# A nanobody against an anti-sigma factor antagonist

The surface this nanobody covers is mostly helical, with hydrophobic side chains bordered by charged ones. It belongs to an anti-sigma factor antagonist from Bacillaceae.

Target sequence: MNISVKLLQESTRVKGDITGEIDAFTAPILREKLAEINVTENLYIELNLKDVSYMDSTGLGVFVGFYKSVNASNGHLELTGLSSRLKRLFDITGLGEIMDIRTASEEVKIDETV

Starting nanobody: QVQLQESGGGLVQAGGSLRLSCAASGSISGIAAMGWYRQAPGKQRELLASILSDGVTLYADSVKDRFTISRDNAKNTVYLQINSLKPEDTAVYYCNSALFGRDEDAPDYWGQGTQVTVSS

This is the structural model for those sequences.
Amino acid sequence: MNISVKLLQESTRVKGDITGEIDAFTAPILREKLAEINVTENLYIELNLKDVSYMDSTGLGVFVGFYKSVNASNGHLELTGLSSRLKRLFDITGLGEIMDIRTASEEVKIDETV
Amino acid sequence: QVQLQESGGGLVQAGGSLRLSCAASGSISGIAAMGWYRQAPGKQRELLASILSDGVTLYADSVKDRFTISRDNAKNTVYLQINSLKPEDTAVYYCNSALFGRDEDAPDYWGQGTQVTVSS
């Protein structure tokens, strides 16, 4: 079970690329990496999940916890690049109604408007 | 298969409180999350709160200061405490359970709902 988390923090934005599987064995690594982000007011955080091949409820809990932390500091969290299966996990728990989540196909459609 | 039974709804004056209950039975070991939703007449069903199997909770912004979700694992029951009720909170309140698996068709289950009516 492997996970890779690559973060690039600029003054008003953080971009992250998450790769691998997110489960009980890898979730602590993800939590520690996300905790490195210095969340300030108006910070915009985009986490790209296109290379996340698997996620369970433990992984879902990591993102929910991070969302709450970001929101408490008046930042914004966007999750991008999700497969339809990963999106469904957020949808059936109701979290897709609260969190800003986009699948890979939605991103392509948005870019096409330019 | 999971069965959900809501209770605790009723008629209450504005400013009042209710505690809604959702008892889960059946094949409950696989439940990854339970949540509360509501649907007012003419409106779409909306999420109010969700509680994950690890205890993490999340709330819709519209209710986060007034509603509290909690769970009693011994009774397999999830509660929604709804305080400072307003007439716009009038709706049918539904409990949901979501099950995770490795399958594409992760199922969810719904109760029949409990009516909450808030008089002005």

All structures and binding effects here are computed, and none is measured. Every mutation is in the nanobody, and each mutant is built on and compared with the baseline, the best design so far. Numbering is sequential along each chain and follows no antibody scheme.

## Mutant 1

Problem: What happens on changing leucine 58 to glutamine in CDR2 and asparagine 96 to methionine in CDR3?

Solution: Predicted binding is weaker. Leu58 rests against target Val64, Tyr67, Lys68, Leu95 and Ile98, while Asn96 only grazes target Ile92. Polar glutamine may suit that largely hydrophobic patch poorly, but the mutant has no reliable pose and the two effects cannot be separated.

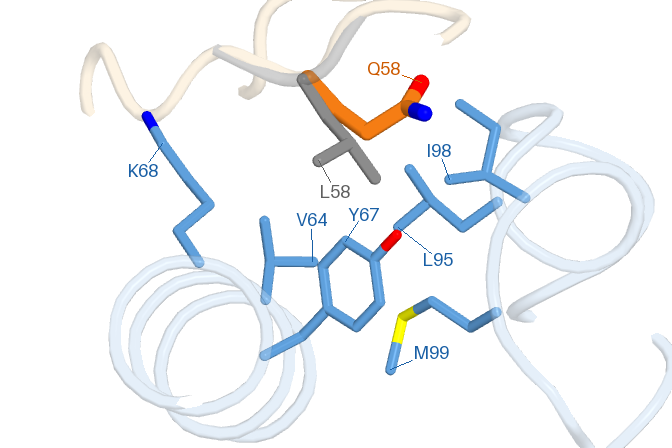
Leucine 58 to glutamine, overlaid on the baseline pose near target Val64 and Ile98, with the old side chain gray, the new one orange and target residues blue. The close-ups each come from a single predicted structure, whose polar contacts are dashed; the text goes by what most predictions agree on, which may be fewer bonds.

## Mutant 2

Problem: What about leucine 58 to tyrosine?

Solution: It comes out far behind in the prediction. No dependable pose emerges, though tyrosine's hydroxyl might be hard to accommodate among the target's nonpolar side chains.

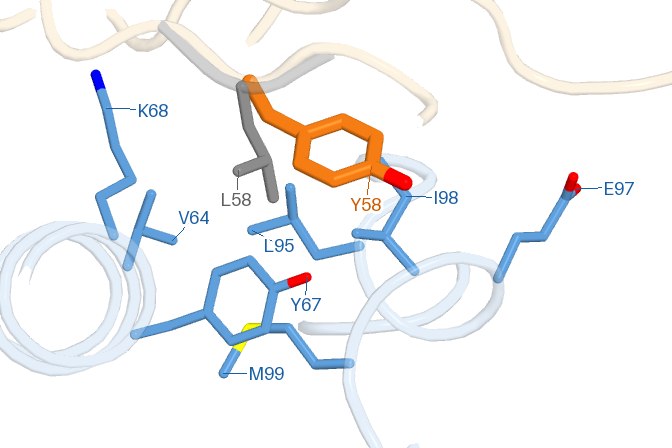
Leucine 58 to tyrosine, overlaid on the baseline pose near target Val64 and Tyr67.

## Mutant 3

Problem: In CDR3, how does phenylalanine 100 to histidine fare alongside arginine 102 to lysine?

Solution: Predicted binding is much weaker. Phe100 lies against target Asp56, Ser57, Leu60, Leu89, Ile92 and Thr93. Arg102 meets target Tyr54, and its backbone hydrogen-bonds to target Arg85. The mutant's placement is uncertain, and either mutation could be responsible.

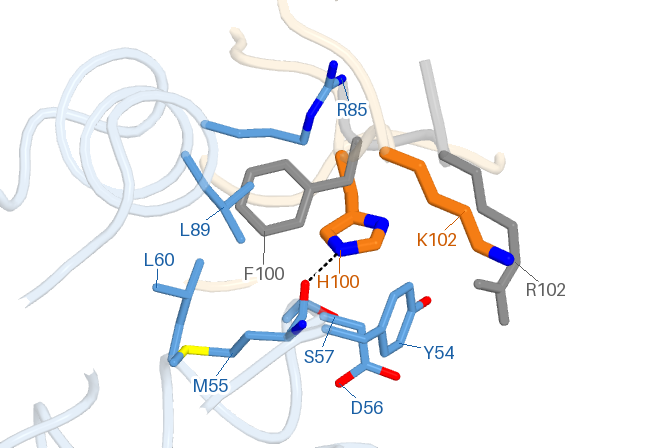
Phenylalanine 100 to histidine and arginine 102 to lysine, near target Tyr54, Leu60 and Arg85.

## Mutant 4

Problem: What follows from leucine 52 to isoleucine in CDR2?

Solution: Predicted binding is about the same, and the baseline keeps leucine. Both isomers touch target Leu60, so similar size and hydrophobicity seem to preserve the contact.

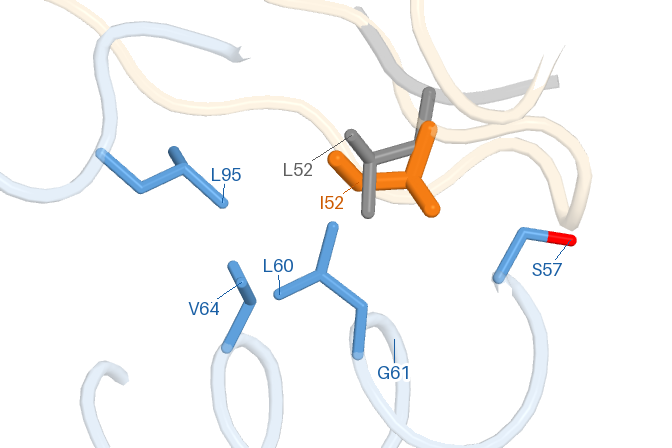
Leucine 52 to isoleucine, near target Leu60.

## Mutant 5

Problem: What does phenylalanine 100 to tyrosine do?

Solution: The mutant falls far behind in the prediction. One added hydroxyl leaves the model without a trustworthy pose. Perhaps the longer side chain does not fit where Phe100 meets target Leu60, Leu89 and Ile92.

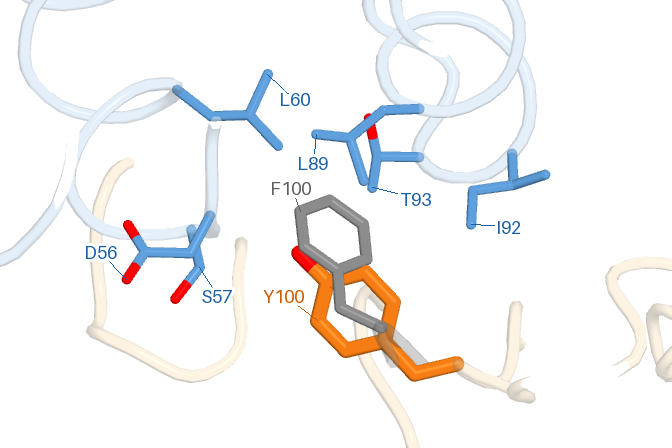
Phenylalanine 100 to tyrosine, near target Leu60, Leu89 and Ile92.

## Mutant 6

Problem: Suppose we combine alanine 33 to valine in CDR1 with arginine 102 to aspartate?

Solution: Predicted binding is weaker. Valine adds bulk where Ala33 touches target Thr93, and aspartate reverses the charge beside target Tyr54. With no secure pose, the cause stays open.

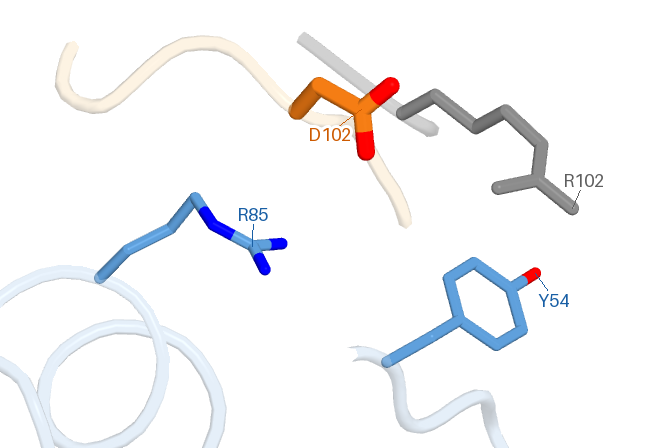
Arginine 102 to aspartate, near target Tyr54 and Arg85.

## Mutant 7

Problem: How does leucine 58 to phenylalanine compare?

Solution: It comes out far behind in the prediction, with no convincing pose. Hydrophobicity alone apparently cannot replace leucine's fit against target Val64, Leu95 and Ile98 in this baseline.

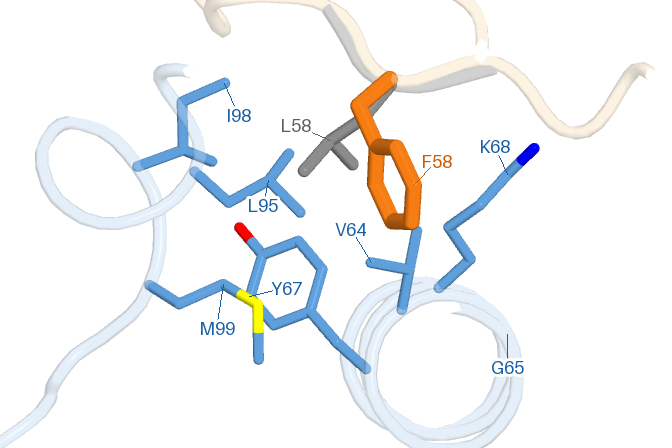
Leucine 58 to phenylalanine, overlaid on the baseline pose near target Val64, Leu95 and Ile98.

## Mutant 8

Problem: And leucine 58 to threonine?

Solution: Predicted binding is much weaker, and the pose is unresolved. Shorter and more polar, threonine probably covers less of the target's hydrophobic patch.

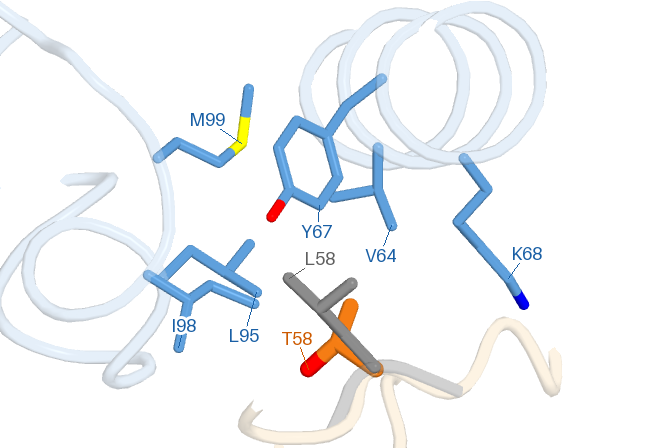
Leucine 58 to threonine, near target Val64 and Ile98.

## Mutant 9

Problem: What is the effect of leucine 52 to aspartate?

Solution: This mutant lands far behind in the prediction. It cannot be placed reliably, plausibly because a carboxylate gives up water without finding a polar partner in target Leu60.

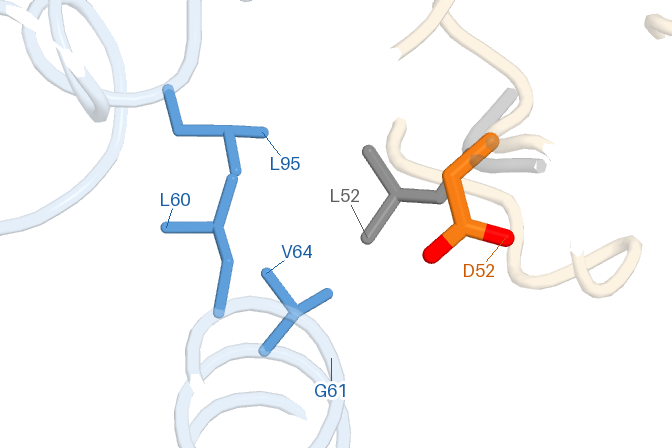
Leucine 52 to aspartate, overlaid on the baseline pose near target Leu60.

## Mutant 10

Problem: Where does leucine 58 to glutamate leave us?

Solution: Predicted binding is far weaker, with no settled pose. Although target Lys68 is nearby, burying a charge against target Val64, Leu95 and Ile98 is likely costly.

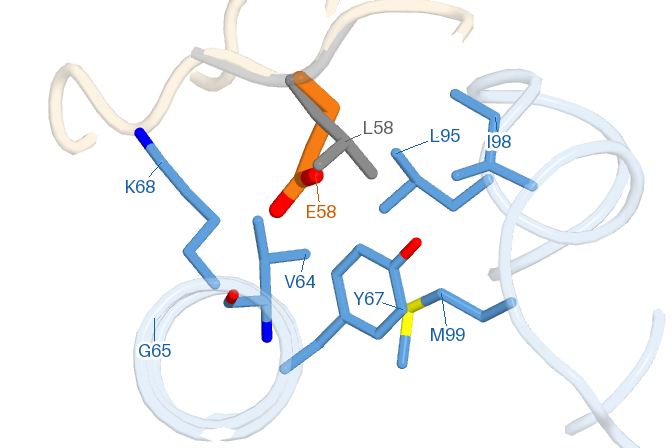
Leucine 58 to glutamate, overlaid on the baseline pose near target Val64, Lys68 and Ile98.

## Mutant 11

Problem: What comes of arginine 102 to leucine?

Solution: It comes out behind in the prediction. The backbone hydrogen bond to target Arg85 survives, but the packing against target Tyr54 disappears. Arginine's reach, and perhaps its charge, seems to matter.

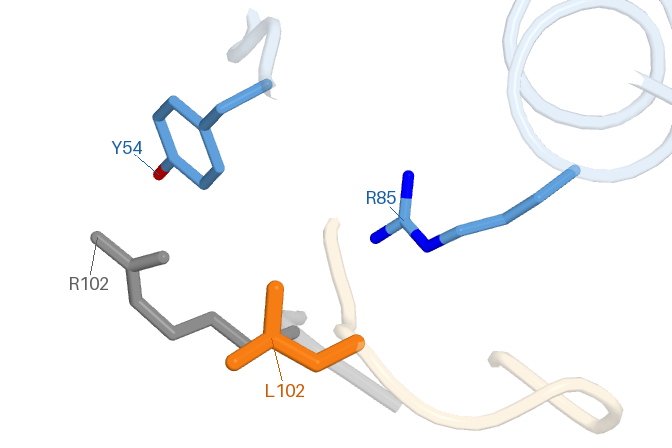
Arginine 102 to leucine, near target Tyr54 and Arg85.

## Mutant 12

Problem: What happens with alanine 106 to proline in CDR3?

Solution: Predicted binding is stronger, and this becomes the baseline. Pro106 keeps alanine's backbone hydrogen bond to target Arg88 and adds packing against target Arg85, Arg88 and Leu89. Nanobody Asp105 also gains a salt bridge to target Arg88. Proline restricts the backbone, so it may steady the loop as well.

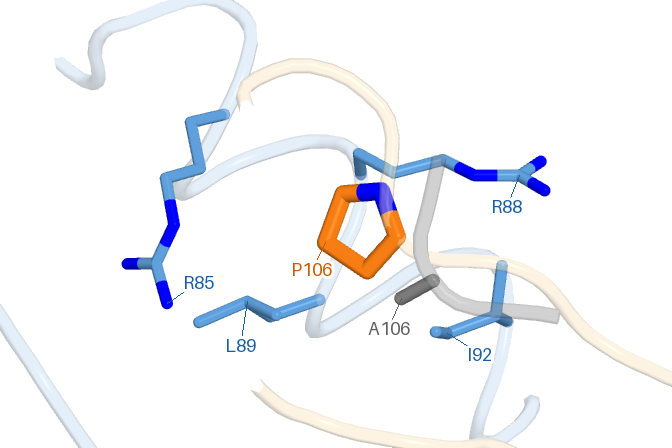
Alanine 106 to proline, near target Arg85, Arg88 and Leu89.

## Mutant 13

Problem: What if leucine 58 to phenylalanine accompanies glycine 101 to arginine in CDR3?

Solution: The pair comes out ahead in the prediction, and both mutations join the baseline. Phe58 keeps target Val64, Leu95 and Ile98, gains Gly94, and leaves Tyr67 and Lys68. Arg101 retains glycine's backbone hydrogen bond to target Arg85, while nanobody Asp103 loses its own. Pro106 now reaches target Ile92.

Phe58 fares badly in mutant 7, so its effect seems to depend on Arg101, Pro106 or both. Neither new mutation can take sole credit.

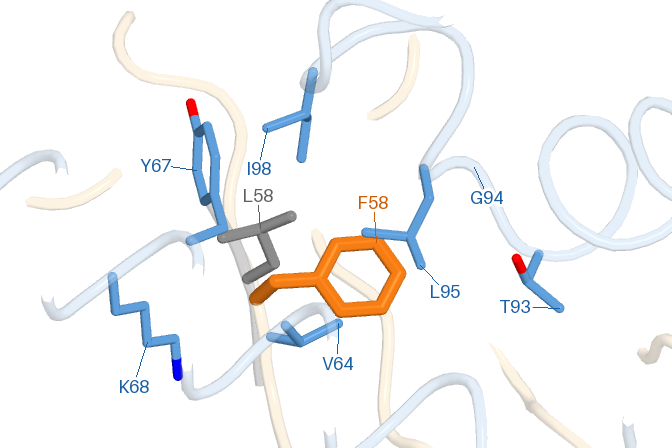
Leucine 58 to phenylalanine, near target Val64, Gly94, Leu95 and Ile98.

## Mutant 14

Problem: How does phenylalanine 100 to glutamate turn out?

Solution: Predicted binding is stronger, so Glu100 is carried forward. It hydrogen-bonds to the backbone of target Ser57, but gives up the ring's hydrophobic contacts and sits against the like charge of target Asp56. Pro106 also loses target Ile92. The hydrogen bond may help, but these contacts do not fully explain the gain.

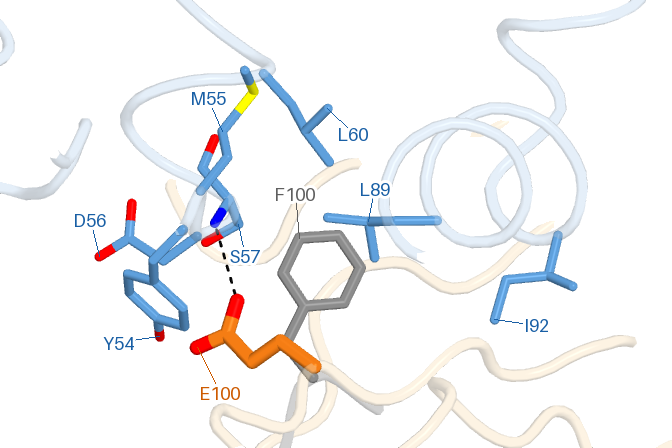
Phenylalanine 100 to glutamate, near target Asp56 and Ser57.

## Mutant 15

Problem: What about leucine 52 to tryptophan?

Solution: It comes out far behind in the prediction and has no credible pose. The large indole probably overfills the space beside target Leu60.

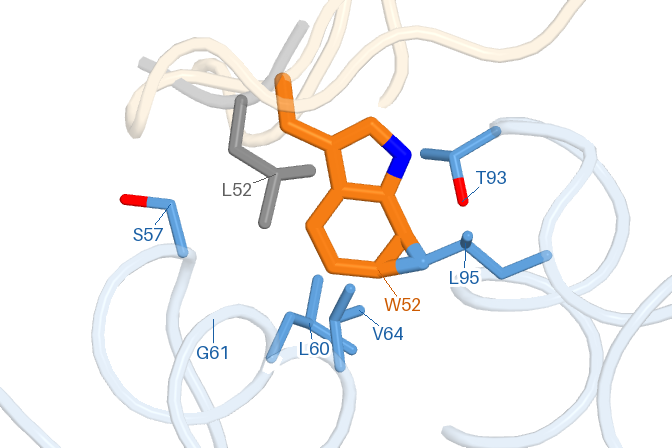
Leucine 52 to tryptophan, near target Leu60 and Val64.

## Mutant 16

Problem: What results from phenylalanine 58 to glutamate together with leucine 99 to alanine in CDR3?

Solution: Predicted binding is much weaker, and the pose is uncertain. Glutamate replaces the ring against the target's hydrophobic patch, whereas Leu99 only brushes target Leu89 and Ile92. Mutant 10 makes glutamate the likelier cause, without clearing alanine.

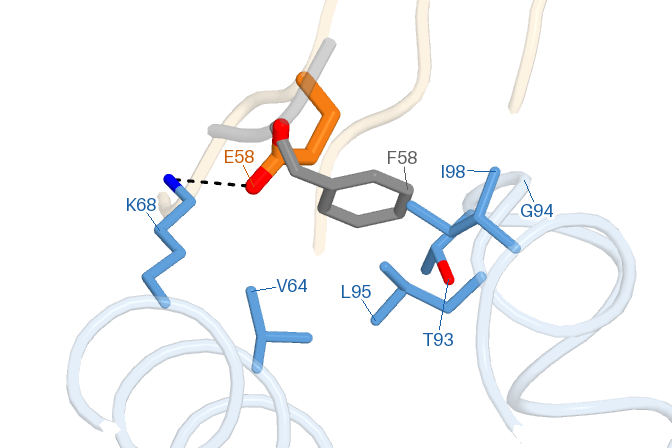
Phenylalanine 58 to glutamate, near target Val64, Leu95 and Ile98.

## Mutant 17

Problem: What does leucine 52 to glycine bring?

Solution: The mutant is far behind in the prediction, with no firm placement. Glycine has no side chain to offer target Leu60 and may also loosen CDR2.

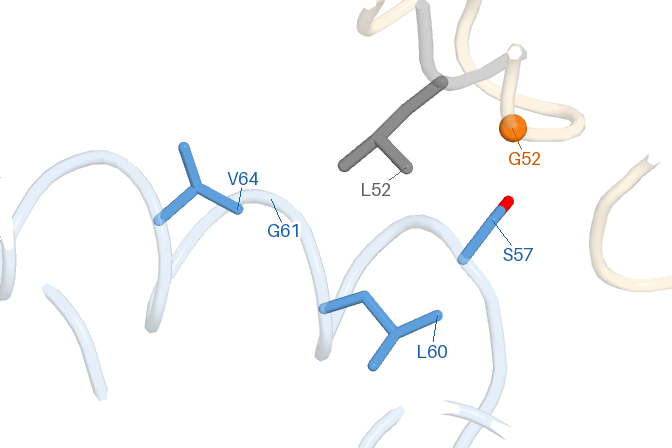
Leucine 52 to glycine, near target Leu60.

## Mutant 18

Problem: How does aspartate 54 to asparagine in CDR2 compare?

Solution: Predicted binding is essentially unchanged, and aspartate stays. Both residues merely skim target Ser57 and Gly61, and aspartate also Thr58, so this charge seems unimportant. Elsewhere, nanobody Glu104 gains a backbone hydrogen bond to target Arg85 as Pro106 loses its packing there.

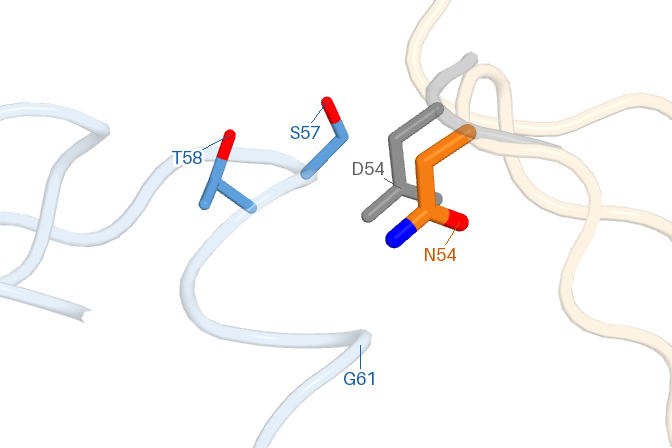
Aspartate 54 to asparagine, near target Ser57, Thr58 and Gly61.

## Mutant 19

Problem: What happens with proline 106 to phenylalanine?

Solution: Predicted binding is far weaker. Phe106 keeps proline's contacts and adds target Ile92, while nanobody Glu100 and Glu104 gain hydrogen bonds to target Ser57 and Arg85, respectively. However, Arg102 loses its salt bridge to target Glu21 and its backbone hydrogen bond to target Arg85. Those losses, or the loss of proline's rigidity, may outweigh the additions.

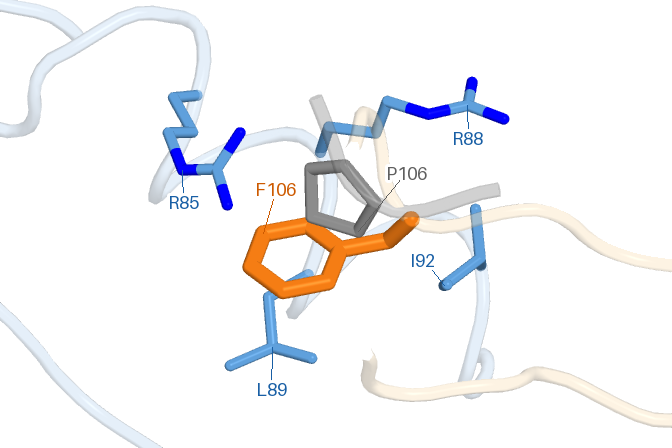
Proline 106 to phenylalanine, near target Arg85, Arg88, Leu89 and Ile92.

## The resulting design

Mutant 14 is the best overall, carrying Phe58, Glu100, Arg101 and Pro106. Its predicted binding is far stronger than the starting nanobody's, and its interface is modelled with confidence.

Final nanobody: QVQLQESGGGLVQAGGSLRLSCAASGSISGIAAMGWYRQAPGKQRELLASILSDGVTFYADSVKDRFTISRDNAKNTVYLQINSLKPEDTAVYYCNSALERRDEDPPDYWGQGTQVTVSS

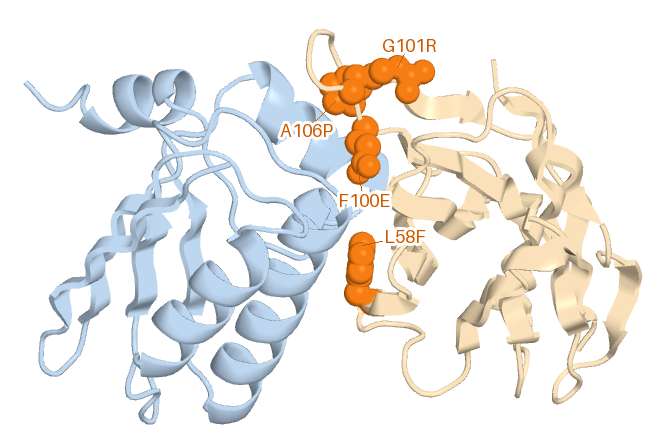
The final complex, with the target pale blue, the nanobody pale orange and side chains that differ from the start as orange spheres.

## What this target wants

In CDR2, the predictions favor leucine or isoleucine at nanobody position 52, against target Leu60, and disfavor charge, great bulk or no side chain. Position 58 prefers a hydrophobic residue against target Val64, Leu95 and Ile98: leucine initially, or phenylalanine in the company of Arg101 and Pro106. Polar and acidic replacements there fare poorly.

In CDR3, the predictions favor Pro106 against target Arg85, Arg88 and Leu89, and Arg102 reaching target Tyr54 and Glu21. Phenylalanine at 106 and leucine at 102 are best avoided. Position 100 favors glutamate near target Ser57 in the final context, while tyrosine fares badly in the starting one.

The modelled interface also rests on positions never varied alone. Nanobody Asp105 and Asp108 form salt bridges with target Arg85 and Arg88, while nanobody Ala33, Leu47, Ser50 and Ala98 meet the target between Ile92 and Glu97. Throughout, the predictions favor side chains that suit their neighbors, and extra contacts alone do not ensure a gain.